# Reading an Interface: A Minibinder on a WXG100 Protein, One Substitution at a Time

The target is a WXG100 family type VII secretion target from Streptomyces, one of a family of small helical proteins exported by bacteria; the chain used here may be one domain of it. The binder is a minibinder of 80 residues. Structures and changes in binding alike come from a structure prediction model, not from the bench, so whether any of these designs really binds is unknown.

Target sequence: MGKLTQQEEDATRKGINALEQAFAGVQRSRQELENTKNNVGMGGDVGRNYIGLLDKWDDQAEIISKNLREMINELNNTLQQSGLTRGSANDAVNTAYHKSESIFNALAG

Starting binder sequence: MSKMSGSEVVVYAMEELVKLAESISTMTPEELIRESERVIEIMESALKNPDYSPFDKKLLRKLVKLLKLFKKAGEKQAKQ

The two are predicted to dock like this:
């Protein structure tokens, strides 16, 4: 893969940020489904069927989450292959992993 | 609609993806399918624009793949 232009690098970074925001949104939705399951209350056929529908939906949300993470990884690899030097990337990768959680909070606004 | 740049369409698609991701627990299966199809159609129309860069189009194709997963989730939920 050739060297990215500045414009392409910027678009890739914006894409990573948006995909991370979408991943966080899916995870919040999964938490809401879990909370809903806990608040259905009693069992019974209606309650069990509803919980089953929520579980089925969460399975799809997990597939979506995995695909979002895969695309995030692909775009990060694109940045790494296109211009990062190996010396500075080691510290940046460790720091960026923890900072990305903080950036999610700031961008989620 | 008439003068969006490739980067503006990419941002639009990202924003719609985030909205879907945040709403999937509260949408009906039919709403999820309909909203996903709407955004997919916009993105597929954008992919026909010769003025958009190949790089923007590559991002749009990846986003279409993700939106199709939201649509499929709605289709499976509609079947139970």
């Amino acid at each position: 893969m050739g060297k990215l232009t500045q414009q392409e690098e910027d678009a890739t970074r914006k894409g990573i940020n948006a995909l991370e925001q979408a991943f966080a949104g899916v995870q919040r939705s999964r938490q809401e489904l879990e909370n809903t399951k806990n608040n259905v209350g009693m069992g019974g056929d209606v309650g069990r069927n509803y919980i089953g529908l929520l579980d089925k939906w969460d399975d799809q949300a997990e597939i979506i989450s995995k695909n979002l993470r895969e695309m995030i990884n692909e775009l990060n690899n694109t940045l790494q292959q296109s211009g990062l030097t190996r010396g500075s990337a080691n510290d940046a990768v460790n720091t960026a992993y923890h900072k990305s959680e903080s950036i999610f909070n700031a961008l989620a606004g | 609609m008439s003068k969006m740049s490739g980067s503006e369409v990419v941002v639009y698609a990202m924003e719609e993806l985030v909205k879907l991701a945040e709403s999937i627990s509260t949408m009906t299966p039919e709403e999820l399918i309909r909203e996903s199809e709407r955004v997919i159609e916009i993105m597929e129309s954008a992919l026909k624009n010769p003025d958009y860069s190949p790089f923007d189009k590559k991002l749009l194709r990846k986003l279409v793949k993700l939106l199709k997963l939201f649509k499929k989730a709605g289709e499976k939920q509609a079947k139970q």

The starting design lays two of its helices, the first and the third, along the target's helices, with a small contribution from the second. On the first helix, the binder's Met14, Leu17, Val18 and Ala21 sit against a stretch of small target residues that includes Gly15, Ala18, Ala22 and Gly25. Further along, Ile24 rests on the target's Trp57, as does Leu32 from the second helix, while Glu22 forms a salt bridge with Arg28 and Ser25 hydrogen-bonds to Glu32.

The third helix opens with Phe55 against the target's Glu8. Leu59, Leu66, Leu69 and Phe70 then supply a greasy face that meets Leu75, Leu68, Ile64 and Asn67. Lys62 adds a salt bridge with Glu74, and near the end of the helix Gln77 hydrogen-bonds to the backbone of Leu53 and lies against Trp57.

Each mutant below starts from the running best, the strongest predicted design up to that point. A substitution that improves the prediction is kept; any other is dropped.

## 1. p.Ile24Met

The p.Ile24Met variant on the binder has a predicted affinity that is increased relative to the running best, here the starting design. Position 24 is on the first helix, where isoleucine packs against the target's Trp57. Methionine keeps that contact. Elsewhere, the binder's Phe55 gains contact with Leu4, while the backbone hydrogen bond from Ala21 to Ser29 and the contact between Leu32 and Trp57 disappear. A likely reason for the gain is that methionine's long, flexible, greasy side chain suits the broad aromatic surface of Trp57. Met24 is carried forward.

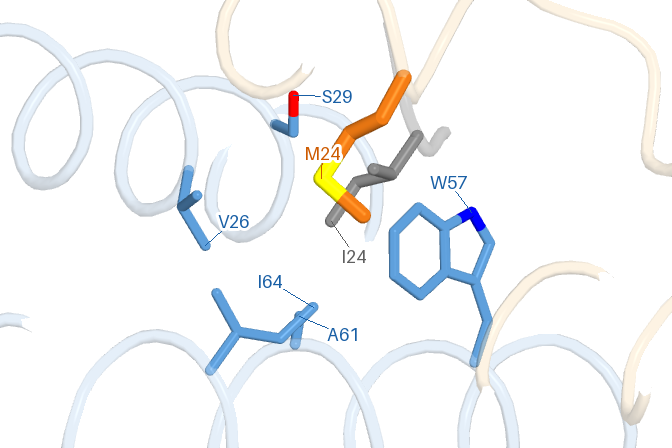
Close-up of p.Ile24Met with target residues Val26, Ser29, Trp57, Ala61 and Ile64; the old side chain is gray, the new one orange and the target's residues blue. These views use one predicted model apiece and draw its polar contacts as dashes; the description keeps to bonds found in a majority of the models.

## 2. p.Leu63Lys

Judged against the running best, the p.Leu63Lys variant's predicted hold on the target is looser. Leu63 is on the third helix and packs against the target's Met71. Lysine makes no lasting contact with the target in the model. Ala21 does gain contacts with Gly25 and Val26 and a backbone hydrogen bond to Ser29, but the prediction still falls. The probable cost is the exchange of a greasy side chain for a charged one beside a greasy methionine. Leu63 stays.

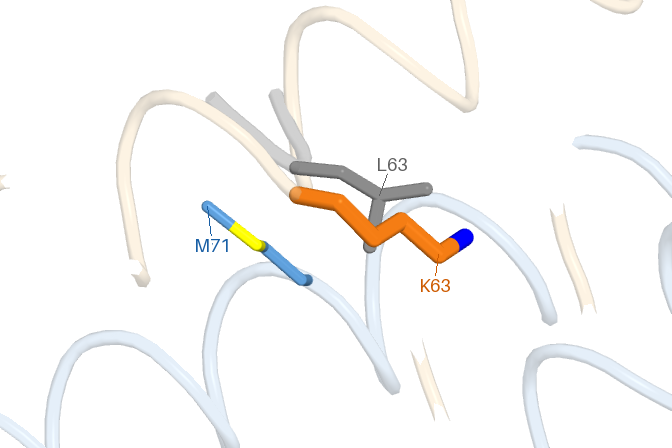
Close-up of p.Leu63Lys with target residue Met71.

## 3. p.Ser7Trp

Following p.Ser7Trp, the modelled binder–target complex shows impaired binding. Ser7 lies near the start of the first helix and only grazes the target's Gln7 and Ala11. Tryptophan makes fuller contact, packing against Ala11 and Lys14. The contact list therefore looks better while the prediction gets worse, and nothing in it explains why. A large side chain may simply be hard to accommodate here, but that is a guess. The serine is retained.

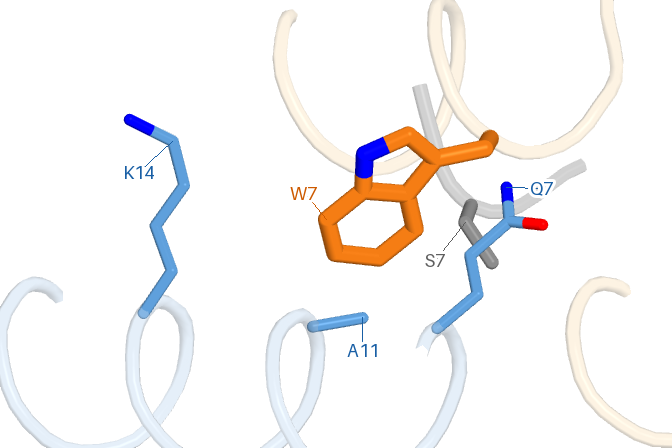
Close-up of p.Ser7Trp with target residues Gln7, Ala11 and Lys14.

## 4. p.Lys62His

The p.Lys62His variant on the binder has a predicted affinity that is decreased relative to the running best. Lys62, on the third helix, does two jobs: it packs against the target's Met71 and forms a salt bridge with Glu74. Histidine still packs on Met71 but offers Glu74 only a hydrogen bond. Two new hydrogen bonds elsewhere, from the backbone of Ala21 to Ser29 and from Lys65 to Asn67, do not rescue the prediction. The inference is that a full positive charge matters opposite the acidic Glu74, since histidine is mostly neutral at ordinary pH. Lys62 is kept.

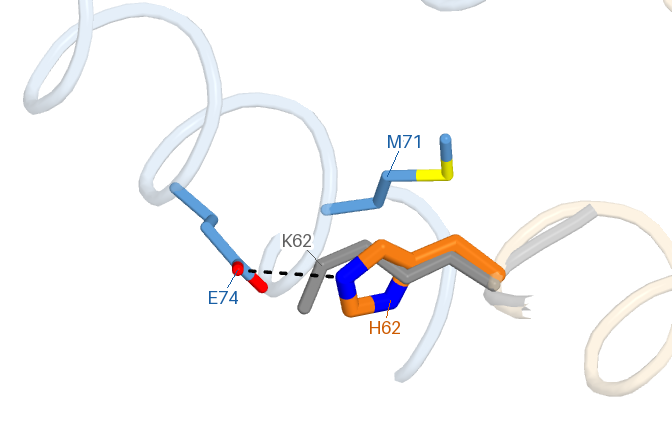
Close-up of p.Lys62His with target residues Met71 and Glu74.

## 5. p.Phe55Asp

Judged against the running best, the p.Phe55Asp variant's predicted hold on the target is far looser. Phe55 sits at the start of the third helix, packed against the target's Leu4 and Glu8. Aspartate keeps neither contact in any steady way. It is small and negatively charged, so it probably has little to offer greasy Leu4 and is poorly matched to Glu8, which carries the same charge. The phenylalanine remains.

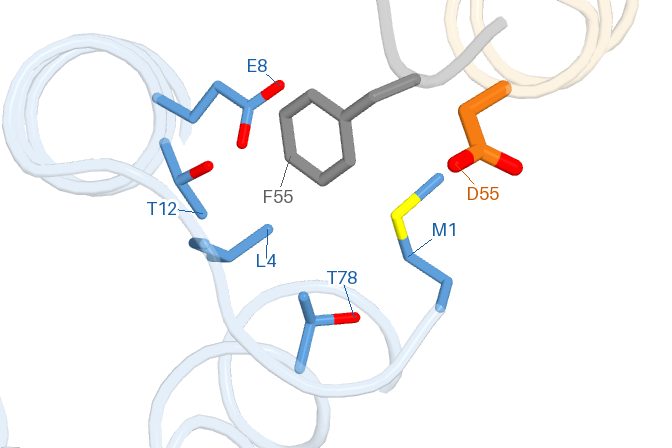
Close-up of p.Phe55Asp with target residues Met1, Leu4, Glu8, Thr12 and Thr78.

## 6. p.Leu66Phe

Following p.Leu66Phe, the modelled binder–target complex shows severely impaired binding. Leu66, in the middle of the third helix, packs against the target's Asn67, Leu68 and Met71, and phenylalanine touches the same three residues. Elsewhere, Ala21 gains contact with Gly25 and a backbone hydrogen bond to Ser29, Met24 reaches Ala61, and Lys76 loses Gln60. These shifts do not account for so large a drop. Phenylalanine is bulkier than leucine, so a tight fit may be disturbed, though the contacts cannot confirm it. Leu66 stays in the design.

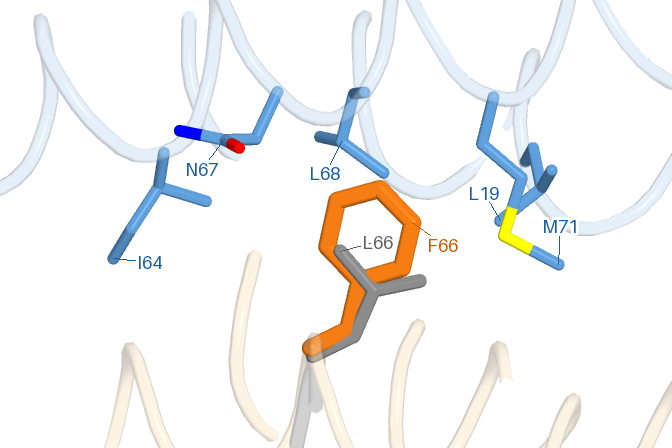
Close-up of p.Leu66Phe with target residues Leu19, Ile64, Asn67, Leu68 and Met71.

## 7. p.Ser53Lys

The p.Ser53Lys variant on the binder has a predicted affinity that is about matched to the running best. Ser53 is in the loop before the third helix and has only a glancing contact with the target's Glu8. Lysine has an equally slight one with Gln7. Several contacts appear elsewhere: Ala21's backbone hydrogen-bonds to Ser29, Met24 meets Ala61, and Leu32 meets Trp57. With so little contact before or after, the side chain at position 53 probably carries little of the interface. Since nothing is gained, the serine is kept.

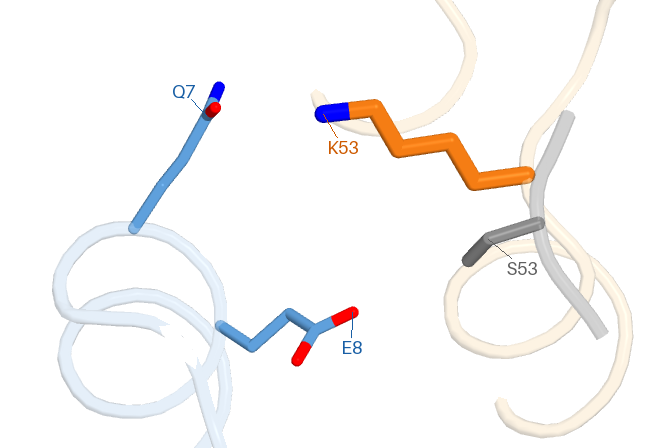
Close-up of p.Ser53Lys with target residues Gln7 and Glu8.

## 8. p.Leu17Val

Judged against the running best, the p.Leu17Val variant's predicted hold on the target is looser. Leu17, on the first helix, packs against the target's Ala22. Valine makes only light contact with Ala22 and Leu68. New hydrogen bonds from Glu22 to Gln21 and from Gln80 to Lys56 do not make up the difference. Valine is just as greasy but shorter, so it plausibly fills less of the space beside Ala22. Leu17 stays.

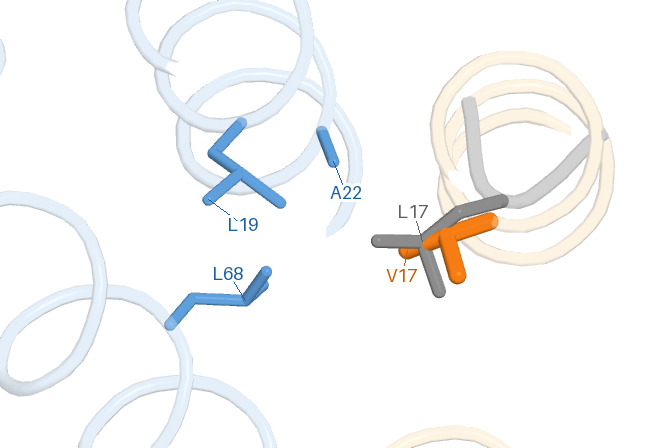
Close-up of p.Leu17Val with target residues Leu19, Ala22 and Leu68.

## 9. p.Lys62Tyr

Following p.Lys62Tyr, the modelled binder–target complex shows impaired binding. This mutant returns to the third-helix position where lysine packs on the target's Met71 and pairs with Glu74. Tyrosine touches both residues, but the salt bridge is gone. Ala21 regains its backbone hydrogen bond to Ser29, without lifting the prediction. As with histidine, the likely loss is the positive charge facing Glu74: touching the acid does not replace pairing with it. Lys62 is retained.

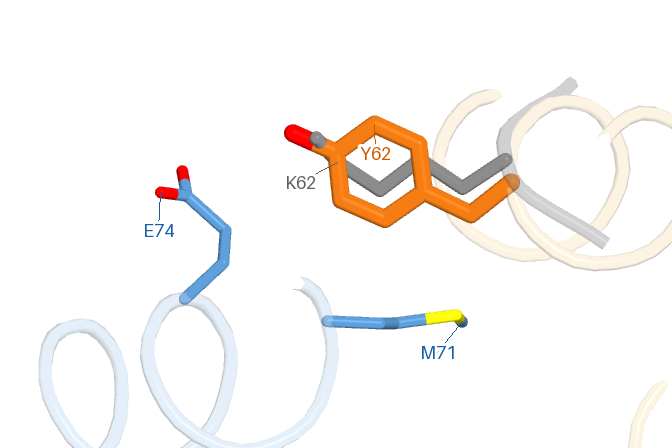
Close-up of p.Lys62Tyr with target residues Met71 and Glu74.

## 10. p.Leu17Gln

The p.Leu17Gln variant on the binder has a predicted affinity that is greatly decreased relative to the running best. Leucine's contact with the target's Ala22 is lost, and the model cannot place the glutamine side chain with confidence, so no new contact can be claimed for it. Glutamine is close to leucine in size but polar, which suggests that this spot needs a greasy side chain as well as a long enough one. Leu17 remains.

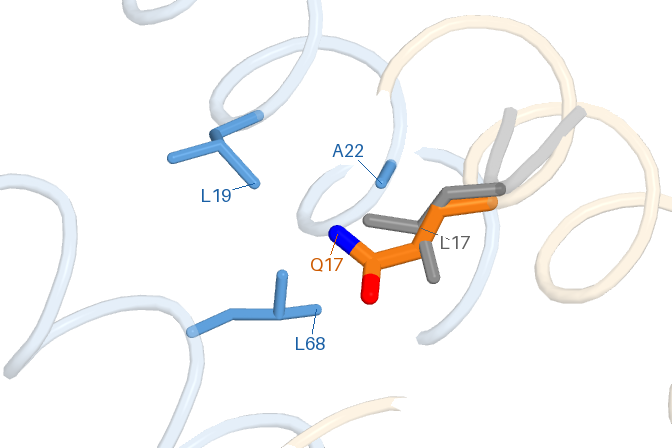
Close-up of p.Leu17Gln with target residues Leu19, Ala22 and Leu68.

## 11. p.Phe55Asn

Judged against the running best, the p.Phe55Asn variant's predicted hold on the target is far looser. Back at the start of the third helix, asparagine still packs against the target's Leu4 and Glu8, just as phenylalanine does, and Ala21's backbone gains its hydrogen bond to Ser29. The list of neighbors therefore hides the damage. Asparagine is smaller and polar and has no ring, so it probably covers these neighbors less well. Phe55 is kept.

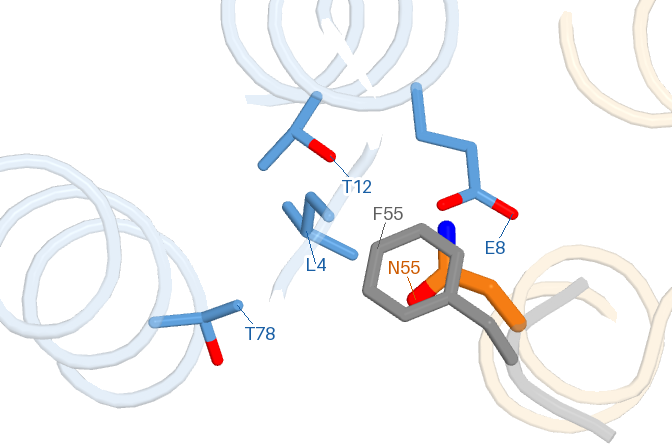
Close-up of p.Phe55Asn with target residues Leu4, Glu8, Thr12 and Thr78.

## 12. p.Phe55Val

Following p.Phe55Val, the modelled binder–target complex shows severely impaired binding. Valine, too, stays in contact with the target's Leu4 and Glu8. Ala21 again gains a backbone hydrogen bond to Ser29, and both Leu32 and Ala73 make contact with Trp57. None of this offsets the loss. Valine is greasy, so polarity cannot be the complaint here; what it lacks is the size and the aromatic ring of phenylalanine, and that is the likelier cause. Phe55 stays.

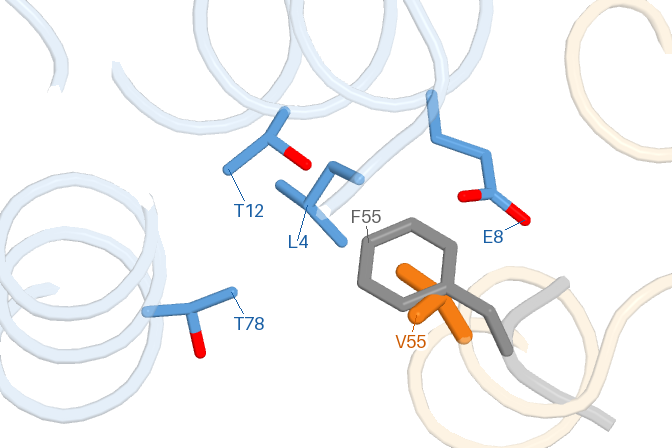
Close-up of p.Phe55Val with target residues Leu4, Glu8, Thr12 and Thr78.

## 13. p.Leu17Ile

The p.Leu17Ile variant on the binder has a predicted affinity that is decreased relative to the running best. Isoleucine has the same number of atoms as leucine but branches closer to the backbone, and its contact with the target's Ala22 becomes slight. Ala21's backbone hydrogen bond to Ser29, a contact between Met24 and Ile64, and a hydrogen bond from Gln80 to Lys56 all appear without compensating. Side-chain shape, and not only greasiness, seems to matter here. Leu17 is retained.

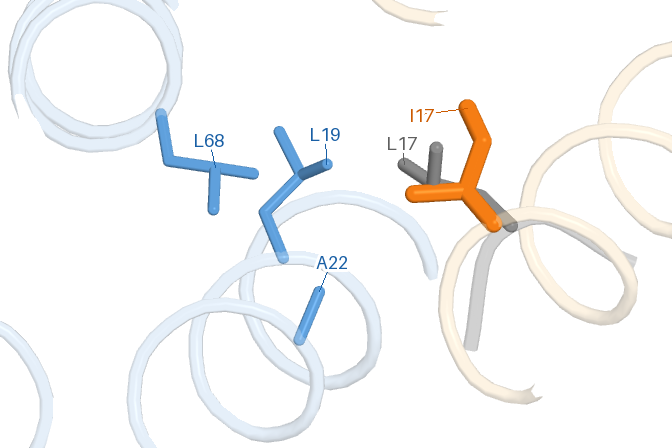
Close-up of p.Leu17Ile with target residues Leu19, Ala22 and Leu68.

## 14. p.Met24Lys

Judged against the running best, the p.Met24Lys variant's predicted hold on the target is far looser. Met24 packs against the target's Trp57. With lysine, that contact goes, and the new side chain has no position the model is sure of. Lysine is also long and flexible, so length alone is not enough; its charge is the probable problem beside a large, mostly greasy aromatic residue. Met24 stays in place.

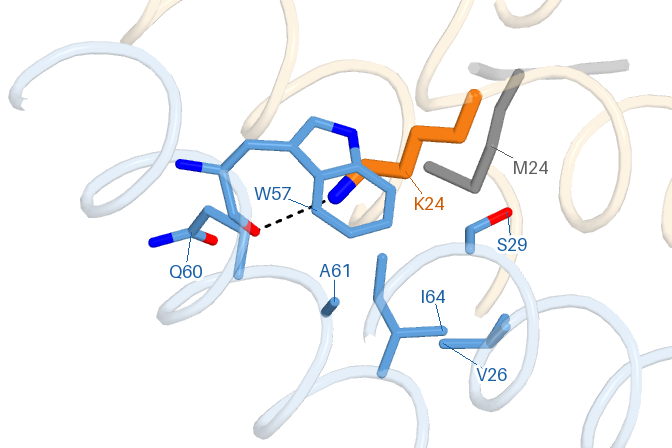
Close-up of p.Met24Lys with target residues Val26, Ser29, Trp57, Gln60, Ala61 and Ile64.

## 15. p.Leu69Ala

Following p.Leu69Ala, the modelled binder–target complex shows severely impaired binding. Leu69, on the third helix, packs against the target's Ile63, Ile64 and Asn67. Alanine only skims Gln60, Ile64 and Asn67. The backbone hydrogen bond from Ala21 to Ser29 returns, but the prediction still drops sharply. Alanine is too small to fill leucine's place, which probably leaves the greasy isoleucines poorly covered. The leucine is kept.

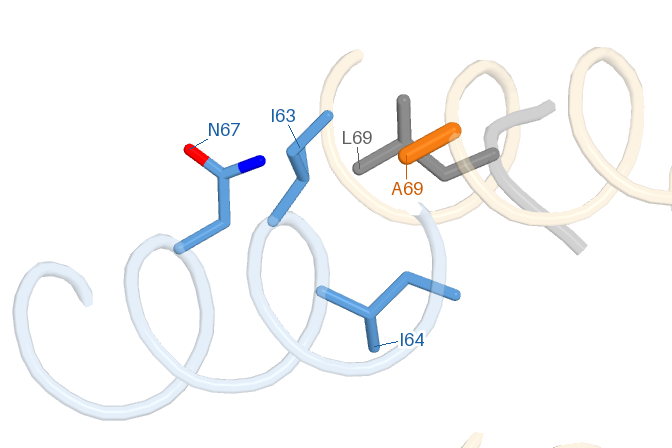
Close-up of p.Leu69Ala with target residues Ile63, Ile64 and Asn67.

## 16. p.Leu59Val

The p.Leu59Val variant on the binder has a predicted affinity that is decreased relative to the running best. Leu59, on the third helix, has light contact with the target's Met71 and Leu75, and valine has the same. Nearby, Met14 gains contact with Leu19 and Ser53 hydrogen-bonds to Glu8, while the binder's Asp56 comes close to Glu8, which has the same charge. This mixed picture does not settle the cause; valine's smaller size may play a part. Leu59 remains.

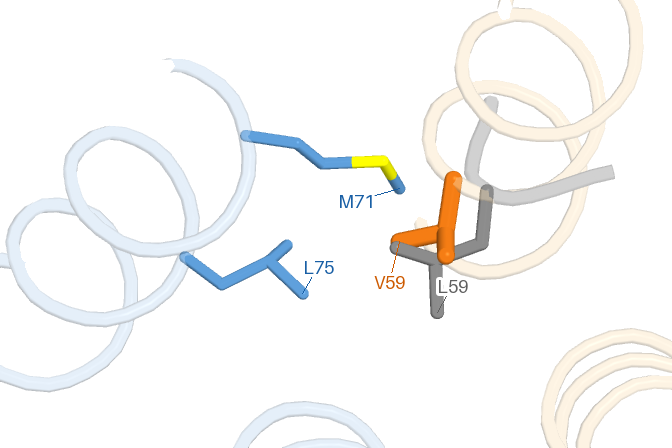
Close-up of p.Leu59Val with target residues Met71 and Leu75.

## 17. p.Gln77Met

Judged against the running best, the p.Gln77Met variant's predicted hold on the target is firmer. Gln77, near the end of the third helix, packs against the target's Trp57. Methionine keeps that contact and adds one with Lys56. The binder's Gln80 also packs on Lys56 and hydrogen-bonds to it, while Lys76 loses Gln60. A greasy, flexible side chain is probably a better partner for Trp57 than a polar one of similar length. Met77 joins Met24 in the running best.

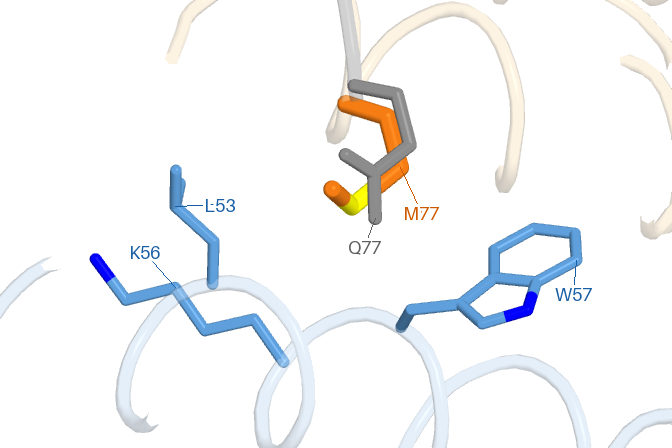
Close-up of p.Gln77Met with target residues Leu53, Lys56 and Trp57.

## 18. p.Phe55Tyr

Following p.Phe55Tyr, the modelled binder–target complex shows improved binding. Tyrosine keeps phenylalanine's contacts with the target's Leu4 and Glu8, adds packing on Thr78, and forms a hydrogen bond to Thr12. Ser5 gains a hydrogen bond to Gln7, and Val11 packs on Ala11 and Lys14. In exchange, Met14 loses Ala18, Leu66 loses Met71, and Met77 loses Lys56. The likely advantage is that tyrosine keeps the ring and adds a hydroxyl group that can hydrogen-bond. Tyr55 is carried forward.

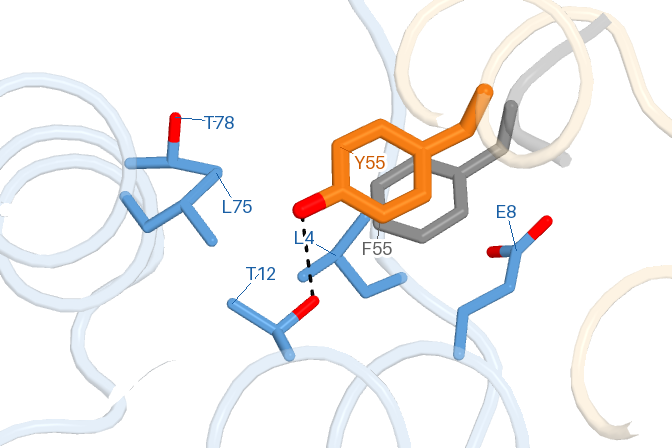
Close-up of p.Phe55Tyr with target residues Leu4, Glu8, Thr12, Leu75 and Thr78.

## The final design

The best design overall is this last running best, which combines p.Ile24Met, p.Gln77Met and p.Phe55Tyr. Its predicted binding is far better than that of the starting design.

Final binder sequence: MSKMSGSEVVVYAMEELVKLAESMSTMTPEELIRESERVIEIMESALKNPDYSPYDKKLLRKLVKLLKLFKKAGEKMAKQ

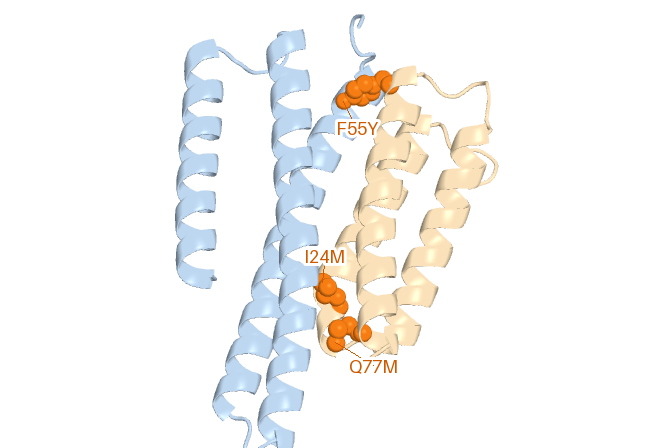
The whole final complex, with the target in pale blue, the binder in pale orange and the side chains that differ from the starting design as orange spheres.

## What this target wants from a binder

The predictions favor a binder that covers the target's greasy helical surface with well-fitted side chains and places polar groups only where they have a partner.

Around the target's Trp57, they favor methionine at binder positions 24 and 77. At 24 it is preferred to isoleucine and strongly to lysine; at 77 it is preferred to glutamine. At position 55, they favor an aromatic ring, best with a hydroxyl group near Thr12. Aspartate, asparagine and valine all fare far worse there, so neither polarity nor greasiness alone is enough.

Leucine is the favored residue at 17, 59, 63, 66 and 69, within the few alternatives tried. Position 17 is the best explored: valine and isoleucine weaken the prediction, and glutamine weakens it greatly. The case is less clear at 59 and 66, where the contacts barely change though the prediction falls. At position 62, lysine is favored for its charge opposite Glu74, which neither histidine nor tyrosine replaces.

What to avoid follows from this: charge placed against greasy residues, side chains cut too short in the core, and added bulk on the assumption that more contact means better binding, as tryptophan at 7 and phenylalanine at 66 warn. Position 53 appears tolerant, at least of lysine. All of these preferences are predictions, still to be tested in the lab.